# Editing a minibinder against an HPt domain-containing protein

The target is an HPt domain-containing protein from unclassified Bacteroidota.

Target sequence: MIQRDYLMRQVQSLIQALQEVLDLHRQGQADAALHAVHRALGTLDENAPGALRERPLREVLAFCQRGEAFQPELATAVADLLKVEGDVLAGQDRGAEARKSYARALLLRRRATAEGAPRSLDAAEETATLEARLSGDALARIKRVAEEAA

Starting binder: MSLKDILSGPEAERFIKLLAENSKSGGYIYFALELKETDPELYKETAKYINENYDELKRLVEEYKKSR

Backbone model:
Amino acid sequence: MIQRDYLMRQVQSLIQALQEVLDLHRQGQADAALHAVHRALGTLDENAPGALRERPLREVLAFCQRGEAFQPELATAVADLLKVEGDVLAGQDRGAEARKSYARALLLRRRATAEGAPRSLDAAEETATLEARLSGDALARIKRVAEEAA
Amino acid sequence: MSLKDILSGPEAERFIKLLAENSKSGGYIYFALELKETDPELYKETAKYINENYDELKRLVEEYKKSR
């Protein structure tokens, strides 16, 4: 009933925020871009403090659940924001933090694929880009976590 | 199988337009959630088509962009 309308509004909010973040990033406004990411993701989880990139992998999956169901469309929108967050952080020479964002973005994309959701046109390129940014050990852990829930 | 075998002509055109005019995942997300709400079985069939026919979908989007 109310949950369907709520999910659509959350996803629309993230899609709009992504455009803002991309524009700020292109303009070189890194701090503003990071604040926009954190604001957008923060409005989706009123009870969870801190940056999503710092949470355990399974909590990131849970962030994209509504009821008892993982929402692959929500997860894809979150993954897009996390990937751009990583790019902004990398541009600020914050590589360790960037890798945390990239790992969580890849996790969400792999889980959405395992759920059989439609992939975006850039999904293969984005996945390859994320994989190139992460260690083999991280990739193996991400793949395991993403597939265990499917 | 083609996209038009699954979606009506107007729906297929709307979906291609959304993909062409939106960056990243936005276009497919709007369409997918809308379809998931209104026709869950068609959503599943459409999702399967998209995931199995990625190159055809990219071609259709590029053709749309050239025709504008």

Every structure and outcome here is a computed prediction, with nothing measured in a lab.

## 1. I50→V

The binder's I50 rests against the target's P118. Does predicted binding survive I50→V intact?

Yes, it is about unchanged, so the starting design remains the template, the best so far. Valine still reaches P118, apparently well enough, although the binder's N51 loses a backbone hydrogen bond to target R119.

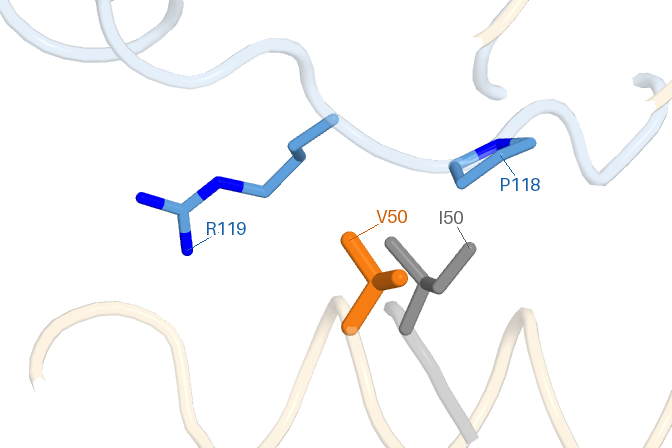
I50→V beside target P118 and R119, with the old side chain gray, the new one orange and target residues blue. Only one of the repeated predictions is pictured each time, with dashes for its possible hydrogen bonds; the text follows the consensus of the predictions, so the two can differ.

## 2. K58→R

The binder's K58, in helix 4, grazes target L121. Is K58→R predicted to bind more tightly or more loosely than the template?

Neither, and it is not kept. Arginine hydrogen-bonds to the L121 backbone, which seems to add little.

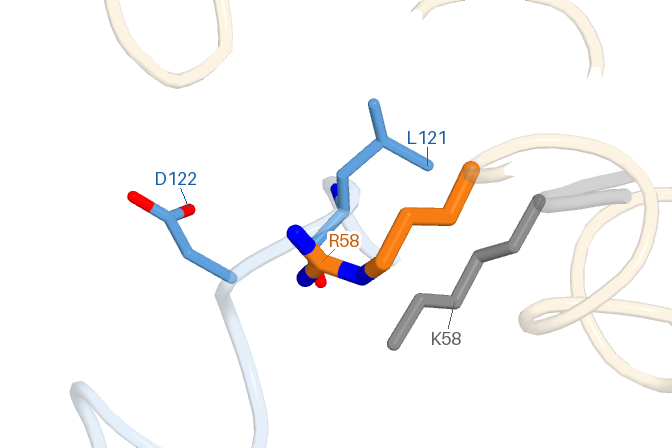
K58→R beside target L121 and D122.

## 3. I50→K

The binder's I50 makes a nonpolar contact with target P118. What's the verdict on I50→K?

Unfavorable: weaker predicted binding. No reliable pose emerges, but a charged side chain probably makes a poor partner for the proline ring.

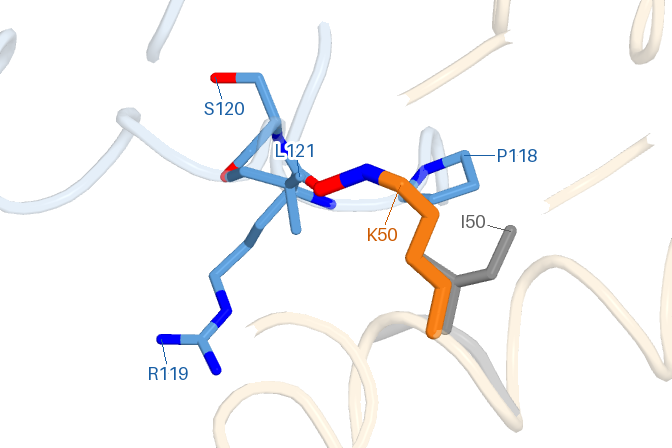
I50→K beside target P118 through L121.

## 4. Y54→D

The binder's Y54 leans on target L121 and hydrogen-bonds to its backbone. Is Y54→D a predicted improvement or a regression?

Neither; it performs on par, and the template stands. Aspartate hardly reaches L121. The binder's K58 moves against that leucine as V61 lets go, perhaps compensating.

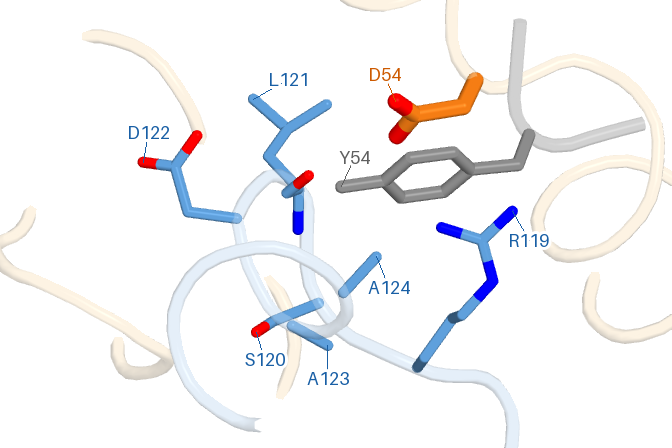
Y54→D beside target R119 through A124.

## 5. S25→A + Y30→D + A47→L

The binder's S25 hydrogen-bonds to target D80, Y30 lies against Q12 and I15, and A47 touches P118. Should we worry about S25→A + Y30→D + A47→L?

Yes, binding is predicted to worsen, and the model finds no convincing pose. A lost hydroxyl, a charge beside I15 or crowding at P118 could each be responsible.

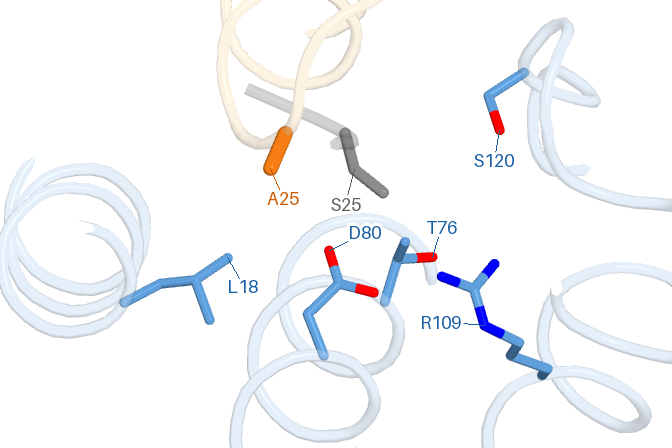
S25→A with target L18, T76, D80, R109 and S120.

## 6. G26→I + K36→N + K58→M

The binder's G26 and K58 skim target I15 and L121 respectively, while K36 forms a salt bridge with E73. Can G26→I + K36→N + K58→M be regarded as beneficial?

No, the set is inconsequential for predicted binding and is left behind. Isoleucine packs against target I15 and L18, asparagine gives up the salt bridge, and methionine still only skims L121. The binder's S23 gains backbone bonds to target L121 and D122, while K24 loses its salt bridge to E126. Gains and losses may cancel.

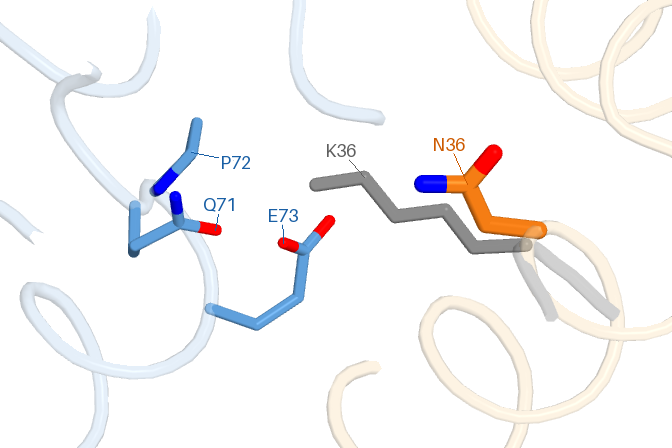
K36→N beside target Q71, P72 and E73.

## 7. L33→E

The binder's L33, in helix 2, nestles against target M8, V11 and E73. Does binding survive L33→E intact?

No, it is predicted to weaken, with no dependable pose. Glutamate would put a charge against nonpolar side chains and near the like-charged E73, both plausible penalties.

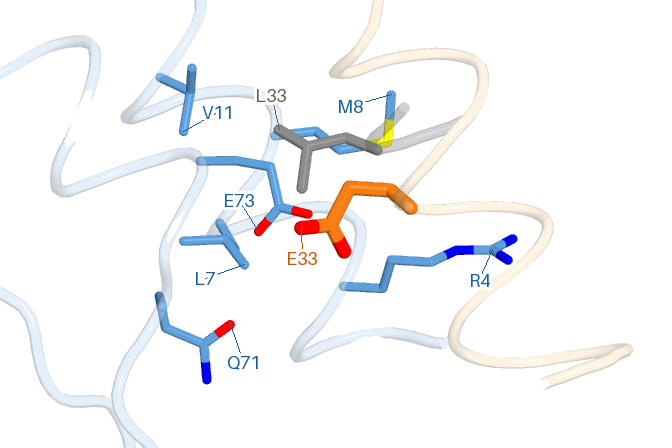
L33→E with target L7, M8, V11 and E73.

## 8. Y28→V

The binder's Y28 lies along the target loop at P118, R119 and S120. Is Y28→V a tighter or a looser binder?

Tighter, by prediction, and it becomes the template. Valine keeps those contacts, and the binder's A32 now reaches P118. The smaller side chain may let helix 2 settle closer to the loop.

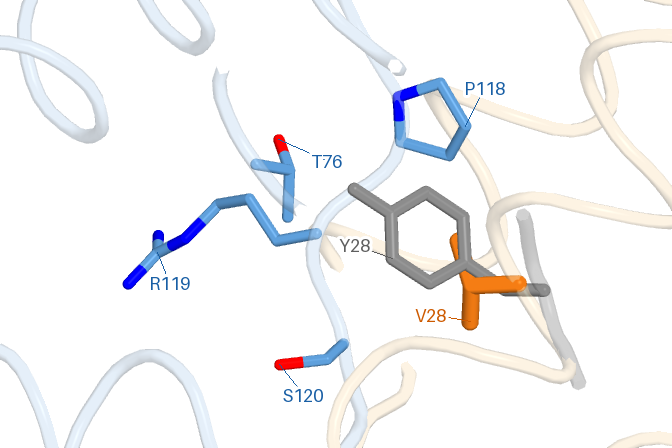
Y28→V with target T76, P118, R119 and S120.

## 9. N51→L

In the new template, the binder's N51 hydrogen-bonds to the backbone of target A117 and R119. What's the verdict on N51→L?

Unfavorable: much weaker predicted binding, and no trustworthy pose. Leucine's side chain cannot form hydrogen bonds, so it probably leaves the loop's backbone groups without partners.

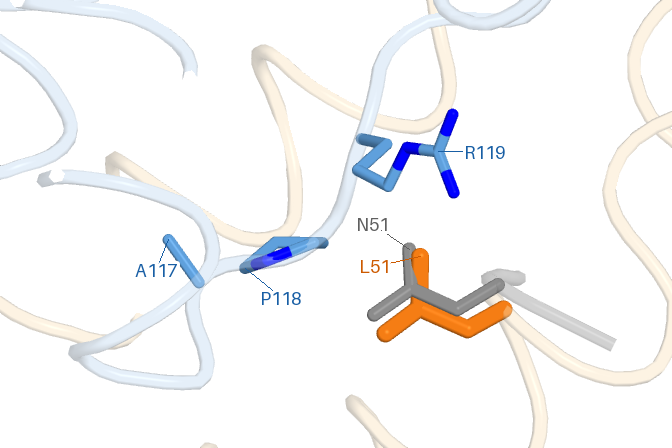
N51→L, laid onto the template's pose, beside target A117, P118 and R119.

## 10. Y30→I

The binder's Y30 contacts target Q12 and I15. Is Y30→I an improvement or a regression?

A large predicted improvement, and the new template. Isoleucine touches only I15, and the binder's L19 leaves target L121. A compact aliphatic group may suit I15 better, but the contacts do not explain so large a gain.

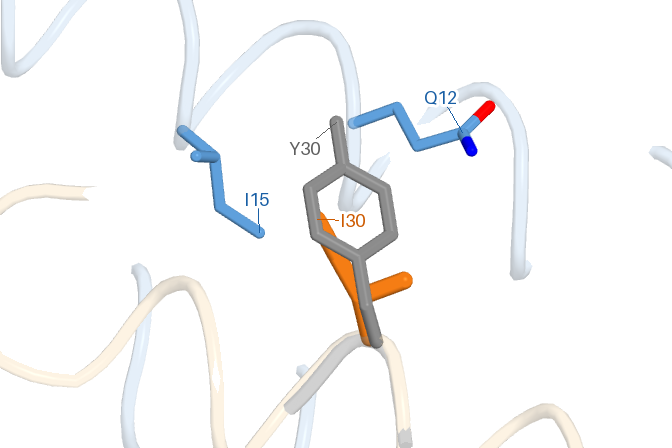
Y30→I beside target Q12 and I15.

## 11. K24→L + I29→N + N51→E

The binder's K24 touches target L18, L22 and D80 and pairs with E126. Its I29 sits against target I15, E73, T76 and A77, while N51 bonds to the backbone of A117 and R119. Might K24→L + I29→N + N51→E wreck binding?

Yes, it is predicted to worsen sharply, and the pose shifts. Leucine finds no steady partner, asparagine bonds to the E73 backbone but abandons I15 and A77, and glutamate bonds to R119 but not A117. Any of these losses could matter.

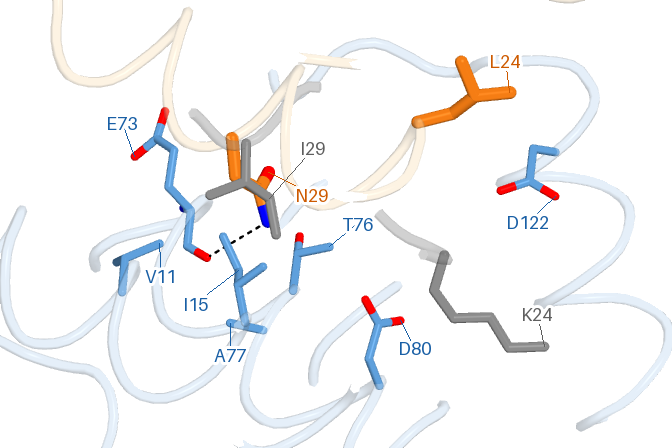
I29→N and K24→L with target I15, E73, T76, A77 and D80.

## 12. L33→W

The binder's L33 still meets target M8, V11 and E73. Can L33→W be regarded as beneficial?

No, it is predicted to be very detrimental. Tryptophan keeps those neighbors and adds L7, but the binder's A32 loses target E73 and Y54 switches its hydrogen bond from R119 to L121. The large ring may disturb a site that fits leucine.

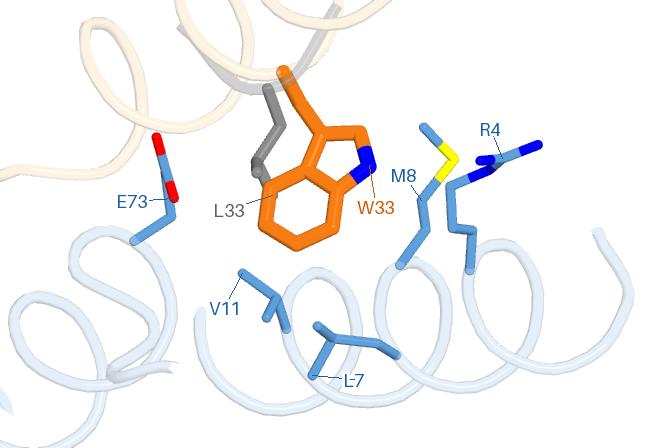
L33→W with target L7, M8, V11 and E73.

## 13. Y54→M

The binder's Y54 now hydrogen-bonds to target R119 and touches L121. Does binding survive Y54→M intact?

Yes, and it is predicted to improve, so the edit joins the template. Methionine lies along R119, S120 and L121. The binder's S25 gains hydrogen bonds to target R109 and S120, and V61 reaches L121. A flexible chain may follow this loop better; aspartate's earlier tie also suggests the ring is dispensable.

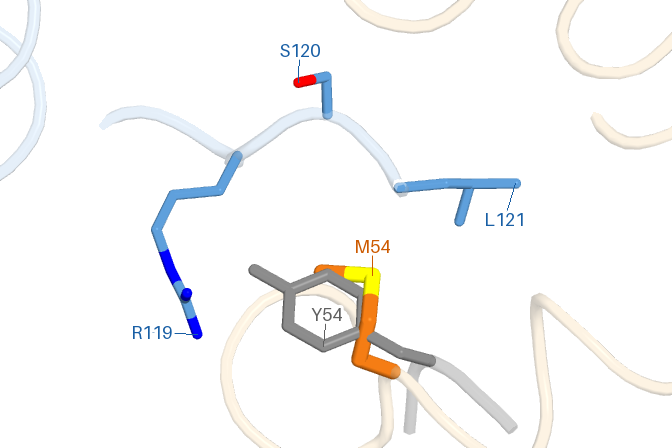
Y54→M beside target R119, S120 and L121.

## 14. K58→F

The binder's K58 now packs against target L121. Is K58→F a tighter or a looser binder?

Looser, in the prediction. Phenylalanine scarcely meets L121. Since flexible arginine was tolerated earlier, as was methionine within a set, the rigid ring may be the problem.

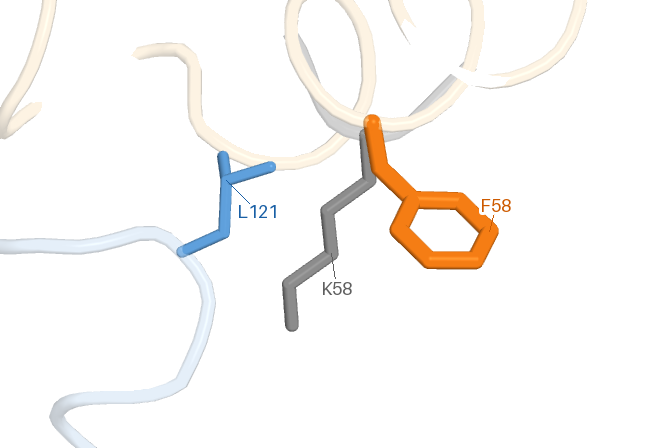
K58→F beside target L121.

## 15. K17→R + E37→M + I50→V

The binder's K17 has no steady target contact, E37 sits near the like-charged target D5, and I50 touches P118. What's the verdict on K17→R + E37→M + I50→V?

Favorable: stronger predicted binding, and all three enter the template. Arginine finds no lasting partner, methionine packs against target R4, and valine keeps P118. Relief of repulsion from D5 is a plausible cause, particularly as I50→V alone was neutral earlier, but E37→M is never isolated.

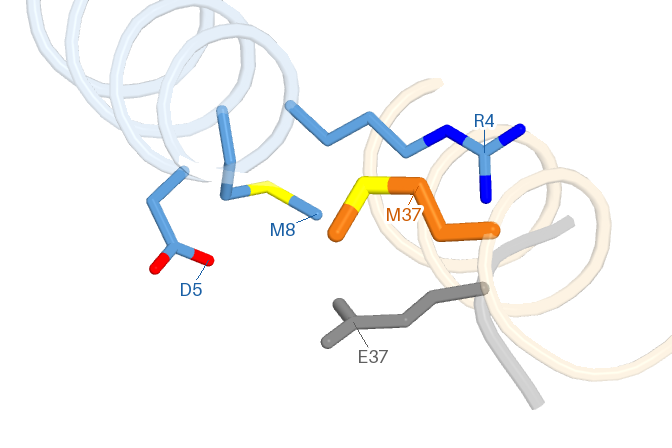
E37→M beside target R4, D5 and M8.

## 16. S23→A

The binder's S23, in a loop, hydrogen-bonds to target Q19. Is S23→A an improvement or a regression?

Neither; predicted binding is on par, and serine stays. Alanine only brushes target L18, Q19 and L22, suggesting the hydrogen bond contributes little.

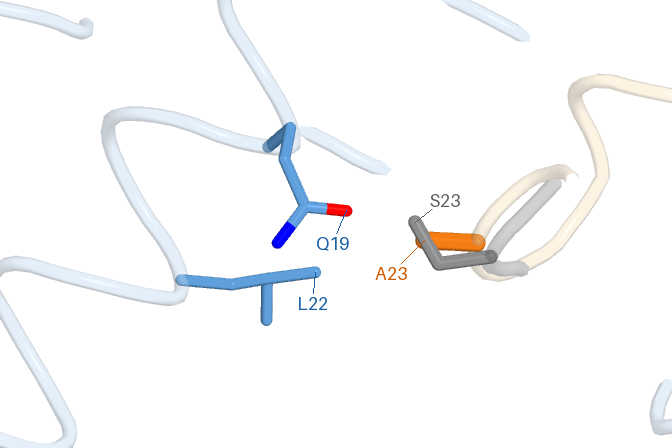
S23→A beside target Q19 and L22.

## 17. V50→F

The binder's V50 rests on target P118. Is V50→F cause for concern?

Yes, binding is predicted to be far worse. Phenylalanine still touches P118, so the contacts offer no explanation. With isoleucine and valine accepted and lysine disfavored, the site seems to need a compact nonpolar group.

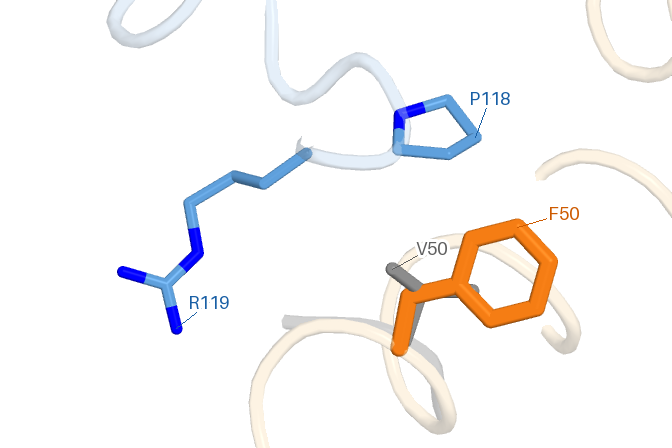
V50→F beside target P118 and R119.

## 18. N22→I

The binder's N22, a loop residue, just grazes target I15. Can N22→I be regarded as beneficial?

No, it is strongly detrimental to predicted binding. Isoleucine makes no steady contact. The binder's S23 moves onto target L121, while L19 loses L121 and K24 loses L18. Asparagine may support a loop shape that branched isoleucine cannot.

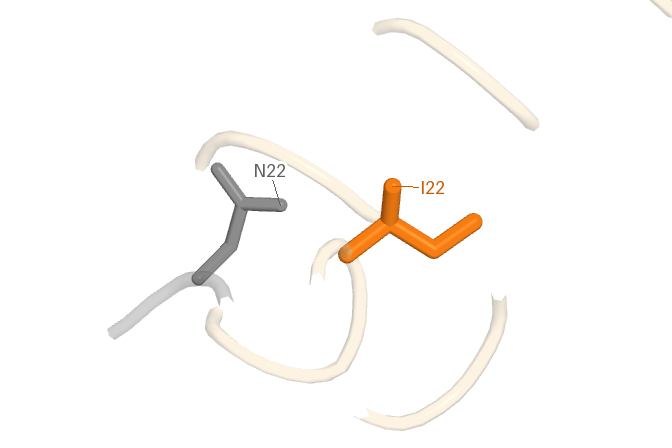
N22→I, with the template laid onto the variant's pose and no target residue near enough to draw.

## 19. L19→F + L33→K + N51→S

The binder's L19 touches target L121, L33 meets L7, M8, V11 and E73, and N51 hydrogen-bonds to A117 and R119. Does binding survive L19→F + L33→K + N51→S intact?

No, it is predicted to weaken greatly, leaving no credible pose. Positions 33 and 51 have already proved sensitive, but the blame cannot be divided here.

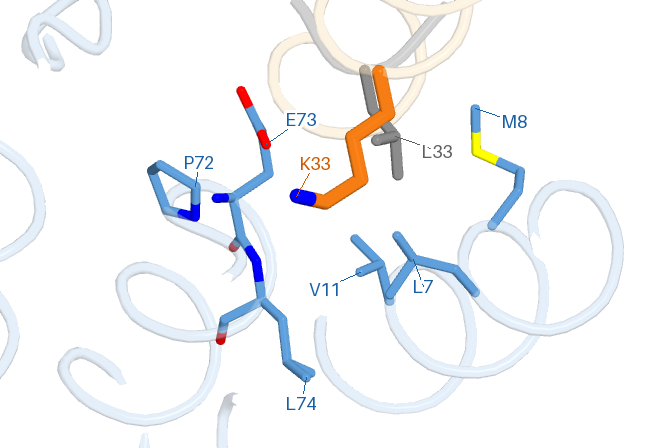
L33→K, laid onto the template's pose, with target L7, M8, V11 and E73.

## What does this target want from a binder?

The best design is number 15, carrying K17→R + Y28→V + Y30→I + E37→M + I50→V + Y54→M. It is predicted to bind far better than the start, with a confidently modelled interface.

Final binder: MSLKDILSGPEAERFIRLLAENSKSGGVIIFALELKMTDPELYKETAKYVNENMDELKRLVEEYKKSR

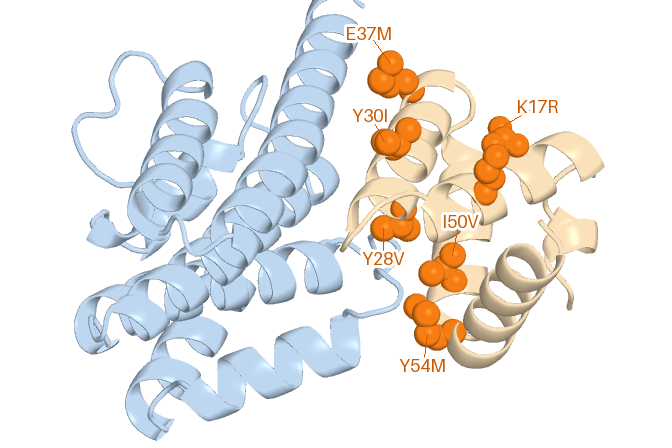
The final complex, with the target pale blue, the binder pale orange and the changed side chains as orange spheres.

Against the target's helices, the predictions favor medium-sized aliphatic side chains: the binder's I30 on target I15, and L33 on L7, M8 and V11. The best design also has I29 between target I15 and A77, and uncharged M37 near R4 and D5, though neither is tested alone.

Along the target's A117 to L121 loop, they favor compact nonpolar residues at binder positions 28 and 50, methionine at 54, a flexible chain at 58, and asparagine at 51 to bond with the backbone. The binder's N22 is worth keeping despite its minimal contact. Polar links from binder K24, S25 and K36 to target E126, D80 and E73, respectively, remain, but their individual value is unresolved.

The predictions argue against charge at binder positions 33 and 50, aromatic rings at 33, 50 and 58, and nonpolar replacements for N22 or N51. Fit appears to matter more than the extent of contact.